FliS from Sporosarcina is a flagellar export chaperone. The site on it was mostly helical, with nonpolar patches bordered by charged and polar side chains.

Target sequence: MKKVDIHRAARRYKENDYTTLSSIEYVLRLIDECQHHVEFCQTAISADDRDALYESSAKAQQLLFELMATVNGRTLEGGRLTTFYIYLNQRLVEARLQKKSVPLQEVTGHLKEMKNAWEIARQKSRQQNFQSGWV

The starting design was a 68-residue minibinder of two helices: MRPVREIARIMFEFYQSIEEELEKEFEEAVKEGGDEDENDKAMRRFLEEEDSELTAFMKEFQELLAQQ

Predicted starting complex, target first:
Amino acid sequence: MKKVDIHRAARRYKENDYTTLSSIEYVLRLIDECQHHVEFCQTAISADDRDALYESSAKAQQLLFELMATVNGRTLEGGRLTTFYIYLNQRLVEARLQKKSVPLQEVTGHLKEMKNAWEIARQKSRQQNFQSGWV
Amino acid sequence: MRPVREIARIMFEFYQSIEEELEKEFEEAVKEGGDEDENDKAMRRFLEEEDSELTAFMKEFQELLAQQ
């Protein structure tokens, strides 16, 4: 198994600032994937399918870990975002263990708000690239 | 494969082993036929332990990523 070089990954992460278009689109893709797995959790609860619920919730949690790994922990906003992702993880675990849909509805709403915010950032980044092409 | 995604996968796999231990303890507490108040207390204890461990782990990991 190939060992991940955490130090090299951290350096590349720092050099690839979150304001780049490719970084924003990566985060949006993670959010979209997380939304799909949260929807599968809802379906699994309705079907009383424990195996599907555990599989889908674990996949949603893995995506939250991927999102947390993209956060710049040196900023106040990064710290707040990490705390927020941990809160969403708590809601997923609560829903899985108690087979409750309400915590999942909360996660869905928050993911939608996050997606909207990142879409605005993507639009600003595209405007910046368009303006530089005028030269 | 992106390095960030691979790192997150490894972190999640490590966290899952801890979560499974805590979930087993939670399920044992609920299986005793406790009422809703006792089940809520068990869930709160589980979530508090998970939050504490995950928060500390992520802060340390993100600090390492930010420095190098």

The binder's first helix lay along target Q61, F65 and E66 and reached R96, while its second crossed target L97, V93, I86 and M68. All structures and outcomes were computed, with each verdict coming from a predicted interface rather than an experiment. Each mutant was compared with the best design so far, called the template.

The first replacement, E19->S, removed a first-helix glutamate that hydrogen-bonded to target Q61 and formed a salt bridge with R96. Predicted affinity hardly moved, and the template stayed. Serine only grazed R96, but binder Y15 picked up a hydrogen bond to Q61, which may have offset the loss.

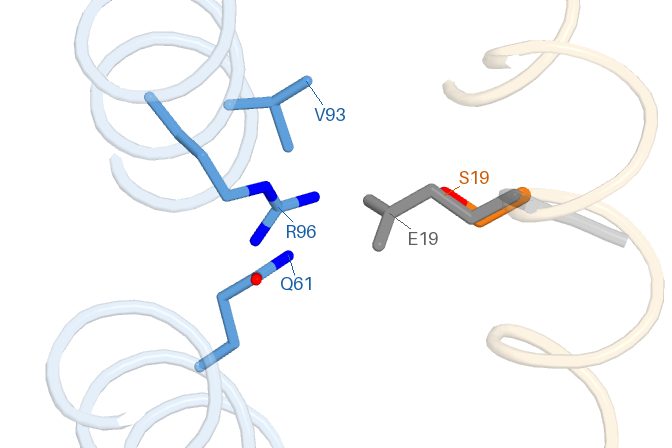
E19->S beside target Q61, V93 and R96, with the old side chain gray, the new one orange and target residues blue. Throughout, dashed lines are the polar contacts of just the one model drawn; some don't hold up in repeat predictions, and the text doesn't count them.

In the second helix, M58->A shortened a methionine that rested against target M68. This was predicted to be harmless, though it was not kept. Alanine scarcely reached target T82, and binder Q62 lost its hydrogen bond to that threonine. This template could apparently spare both the packing and the bond.

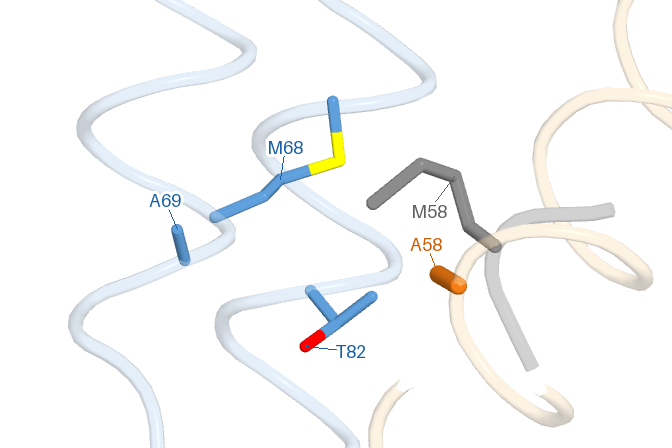
M58->A with target M68, A69 and T82.

D35->S altered the loop between the binder's helices, where the aspartate had no regular target contact. Predicted affinity was higher, and the mutant became the template. Serine also stayed clear of the target, so the contacts offered no explanation; it may simply have suited the turn better.

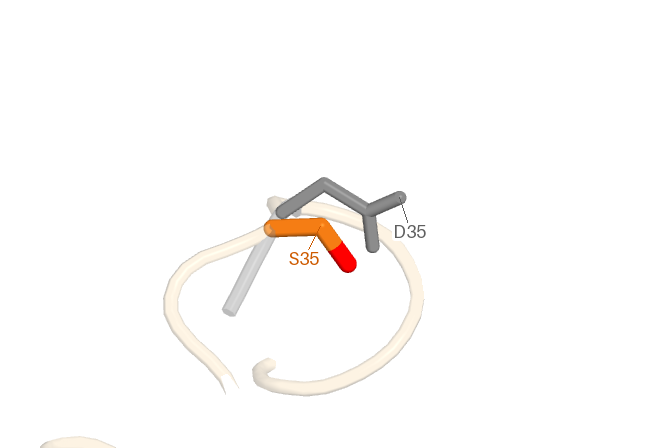
D35->S, with the old binder laid onto the new pose and no target residue near enough to draw.

F61->N exchanged a second-helix phenylalanine, which had no consistent target partner in this template, for a small amide. The replacement was predicted to be harmful and was dropped. Asparagine did touch target I6, while binder E50 lost its hydrogen bond to target N89. Perhaps the ring had supported the binder's own packing, and asparagine is also a poor helix former.

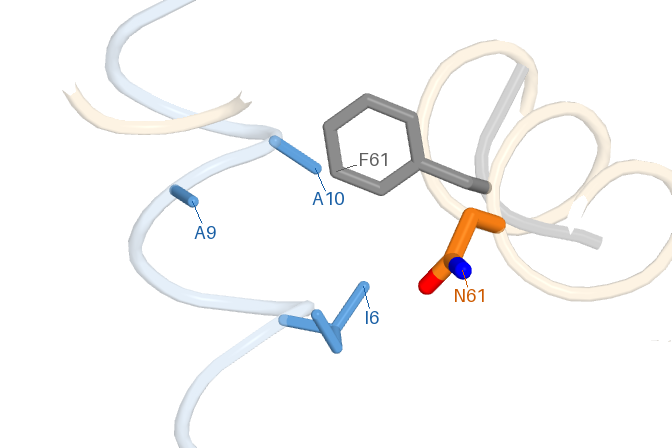
F61->N with target I6, A9 and A10.

Near the start of the same helix, N39->K put a positive charge in place of an asparagine outside the interface. Predicted affinity was about the same, and the template stood. Lysine found no partner either. The bond from binder E50 to target N89 disappeared again, suggesting that its loss alone cost little.

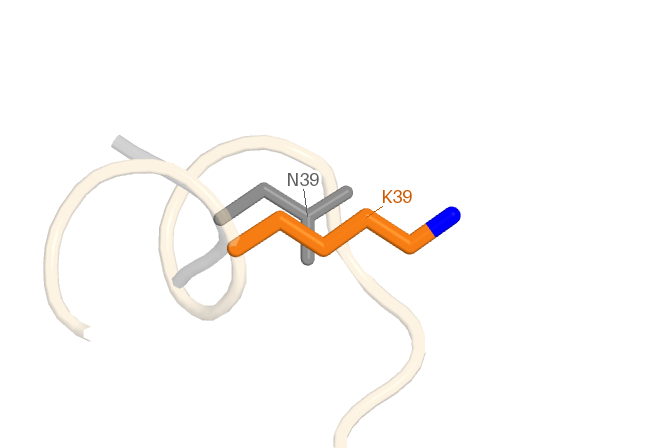
N39->K, with no target residue near enough to draw.

D51->S trimmed a second-helix aspartate that leaned on target Q90. It was predicted to be harmless and was not carried forward. Serine merely brushed target I86 and Q90, and binder E50 again let go of target N89. The aspartate's contact probably contributed little.

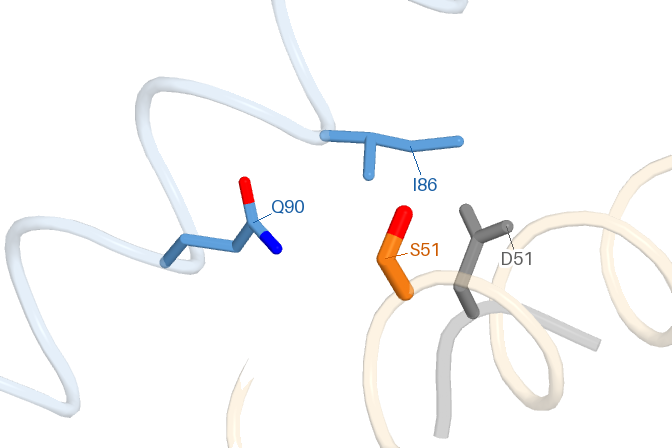
D51->S with target I86 and Q90.

Toward the end of that helix, L64->I swapped a leucine with no steady hold on the target for its beta-branched isomer. With predicted affinity essentially unchanged, the template kept leucine. Isoleucine made no lasting contact either, so the target presumably had little means of telling them apart.

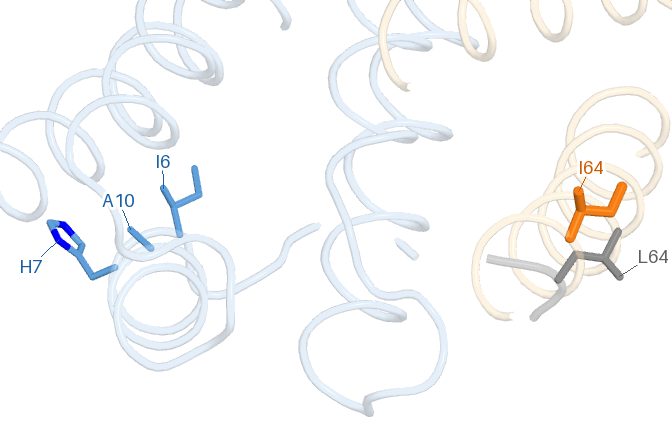
L64->I with target I6, H7 and A10.

Back in the first helix, E23->Y replaced a glutamate that formed a salt bridge with target R96 and lay against L97. Predicted affinity was lower, so glutamate stayed. Tyrosine still met L97 but could not pair with the arginine's charge. Binder E19 also lost its bond to target Q61, and binder F26 its contact with L97, so the bulky ring may have unsettled its neighbors as well.

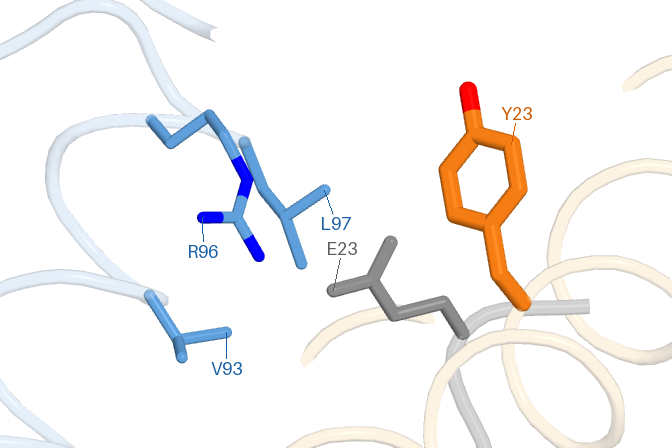
E23->Y with target V93, R96 and L97.

F12->Q changed a first-helix phenylalanine nestled among target A58, Q61, Q62 and F65. This mutant had lower predicted affinity and was set aside. Glutamine hydrogen-bonded to the backbone of A58 and still touched Q62 and F65, but no longer Q61, and binder R5 lost its salt bridge to target E33. One polar bond was probably a poor trade for a broad aromatic face.

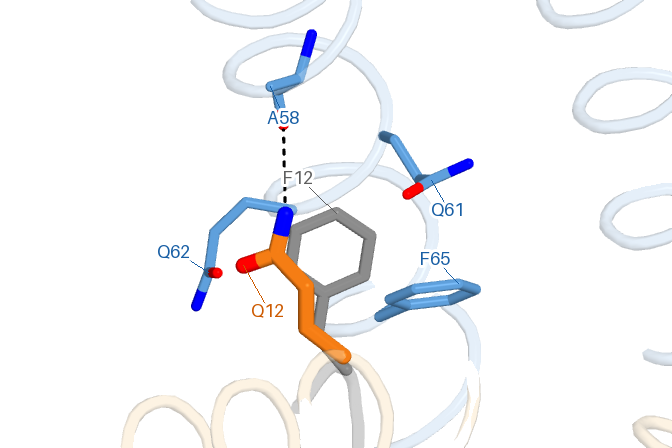
F12->Q with target A58, Q61, Q62 and F65.

At the start of the first helix, V4->I added one carbon to a valine that only just reached target A69. The replacement was predicted to be helpful and joined S35 in the template. Isoleucine settled against target Y13, Y18, Y26 and T70, apparently filling a tyrosine-lined hollow that valine had left partly empty.

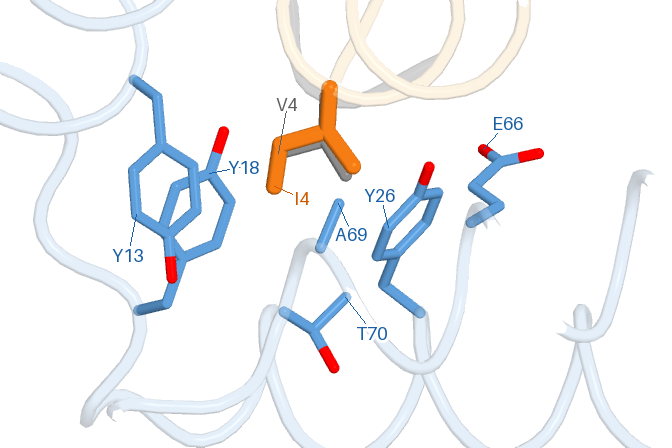
V4->I with target Y13, Y18, Y26, E66, A69 and T70.

Q68->N shortened the binder's C-terminal residue, which lay against target A10 and R11. Predicted affinity came out higher, making this the new template. Yet asparagine held no steady contact in this model, and binder I4 slipped off target Y18. The contacts did not account for the gain.

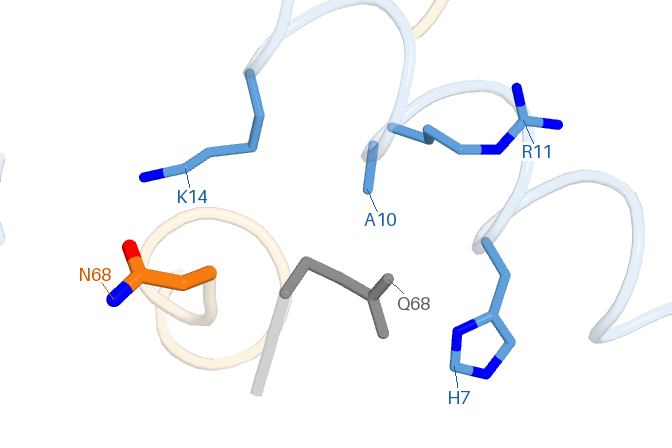
Q68->N with target H7, A10, R11 and K14.

At the opposite terminus, M1->H replaced a methionine that had no stable contact with the target. Predicted affinity was far lower, and the mutant was discarded. Histidine packed against target Y26, while binder R5 lost its salt bridge to target E33 and its packing against E66, ending up near the like charge of target R29. The new contact may have drawn the N-terminus into a position that was unfavorable for R5.

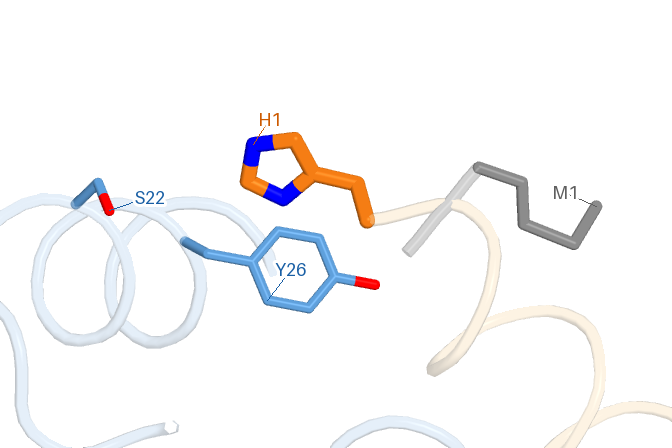
M1->H with target S22 and Y26, the old binder laid onto the new pose.

M58->A was then tried on the updated template, where the methionine touched target F65, M68 and T82. This time it was predicted to be very harmful, and methionine stayed. Alanine only skimmed target T82 and I86, and binder R5 again lost its bridge to target E33 and its packing against E66. The methionine had been dispensable when it met only M68, so its value probably grew as it became more fully seated.

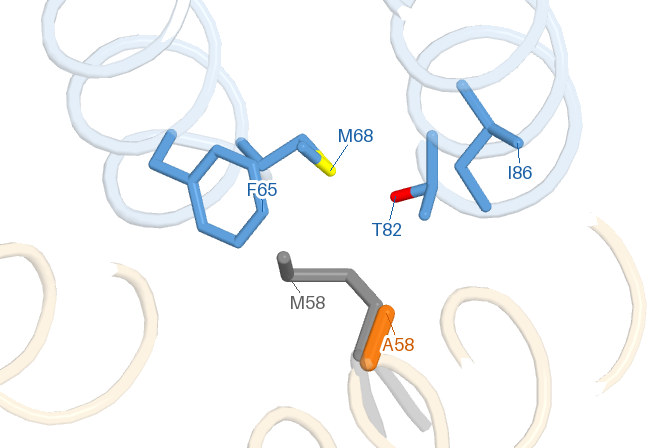
M58->A with target F65, M68, T82 and I86.

M43->G stripped a second-helix side chain that rested on target L97 and Q98. Much lower predicted affinity followed, leaving the template as it was. Glycine kept only a faint contact with Q98, and farther along, binder F57 and M58 both came off target F65. New contacts, including a salt bridge from binder E27 to target R50, did not compensate. Lost nonpolar packing and glycine's tendency to loosen helices likely both contributed.

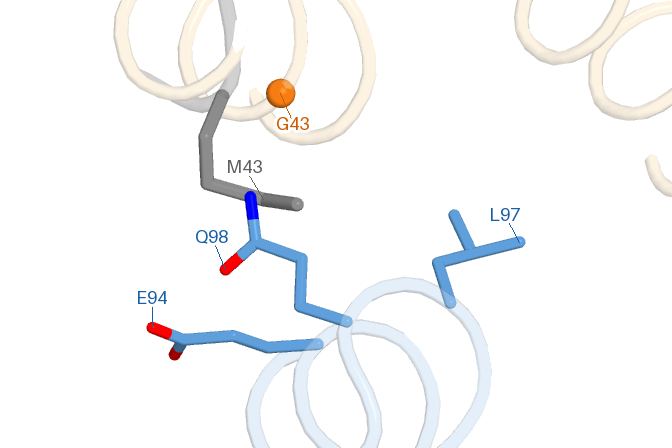
M43->G with target E94, L97 and Q98.

A8->S added a hydroxyl to a first-helix alanine that sat against target E66. It was predicted to be helpful and entered the template. Serine packed against the same glutamate with no new hydrogen bond evident, so the contacts left the cause open. A small polar group may have been more comfortable beside the carboxylate.

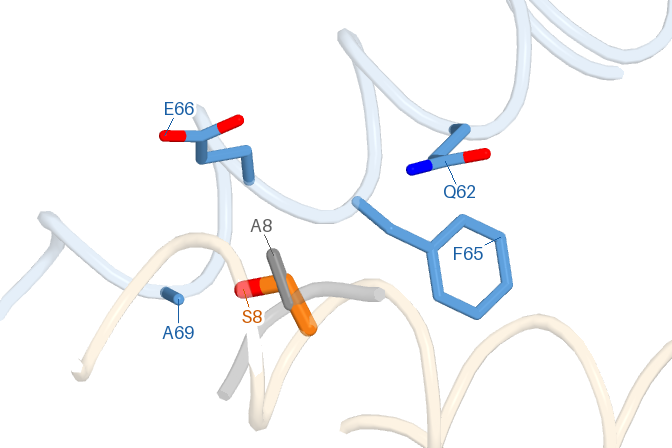
A8->S with target Q62, F65, E66 and A69.

E19->Q neutralized the glutamate that bonded to target Q61 and paired with R96. Predicted affinity was lower, and glutamate was retained. Glutamine preserved the hydrogen bond but lost the salt bridge. Because serine had given up that bridge without penalty, charge alone could not explain the result. Perhaps serine left room for binder Y15 to compensate while glutamine did not, or the later template depended more on the bridge.

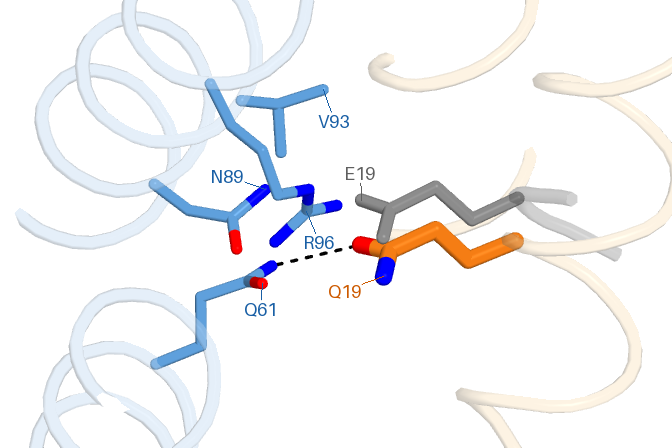
E19->Q with target Q61, N89, V93 and R96.

The best design carried V4->I/A8->S/D35->S/Q68->N, and its predicted affinity was far higher than that of the starting design.

Final sequence: MRPIREISRIMFEFYQSIEEELEKEFEEAVKEGGSEDENDKAMRRFLEEEDSELTAFMKEFQELLAQN

Its interface was modelled with confidence. In that model binder N68 did engage the target, hydrogen-bonding to H7 and touching A10.

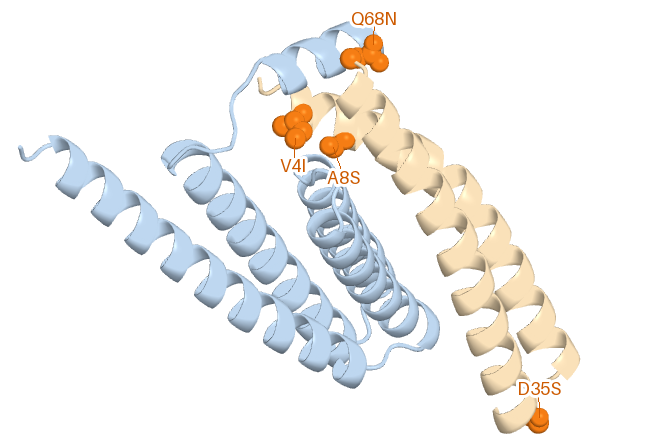
The final complex, with the target pale blue, the binder pale orange and side chains that differ from the start as orange spheres.

Overall, the predictions favored a binder with well-fitted nonpolar side chains: isoleucine at position 4 against target Y13 and Y26, phenylalanine at 12 and methionine at 58 around target F65, and methionine at 43 on target L97. Around these they favored complementary charges, with glutamates at 19 and 23 facing target R96 and, on indirect evidence, arginine at 5 facing target E33 and E66. Small polar residues were preferred at binder positions 8, 35 and 68, for less clear reasons, while 39, 51 and 64 tolerated the replacements tried. The predictions argued against shrinking well-seated nonpolar side chains or making them polar, and against histidine at 1, glutamine at 19, tyrosine at 23 and asparagine at 61. As position 58 showed, a side chain that one template could spare sometimes mattered greatly in a later one.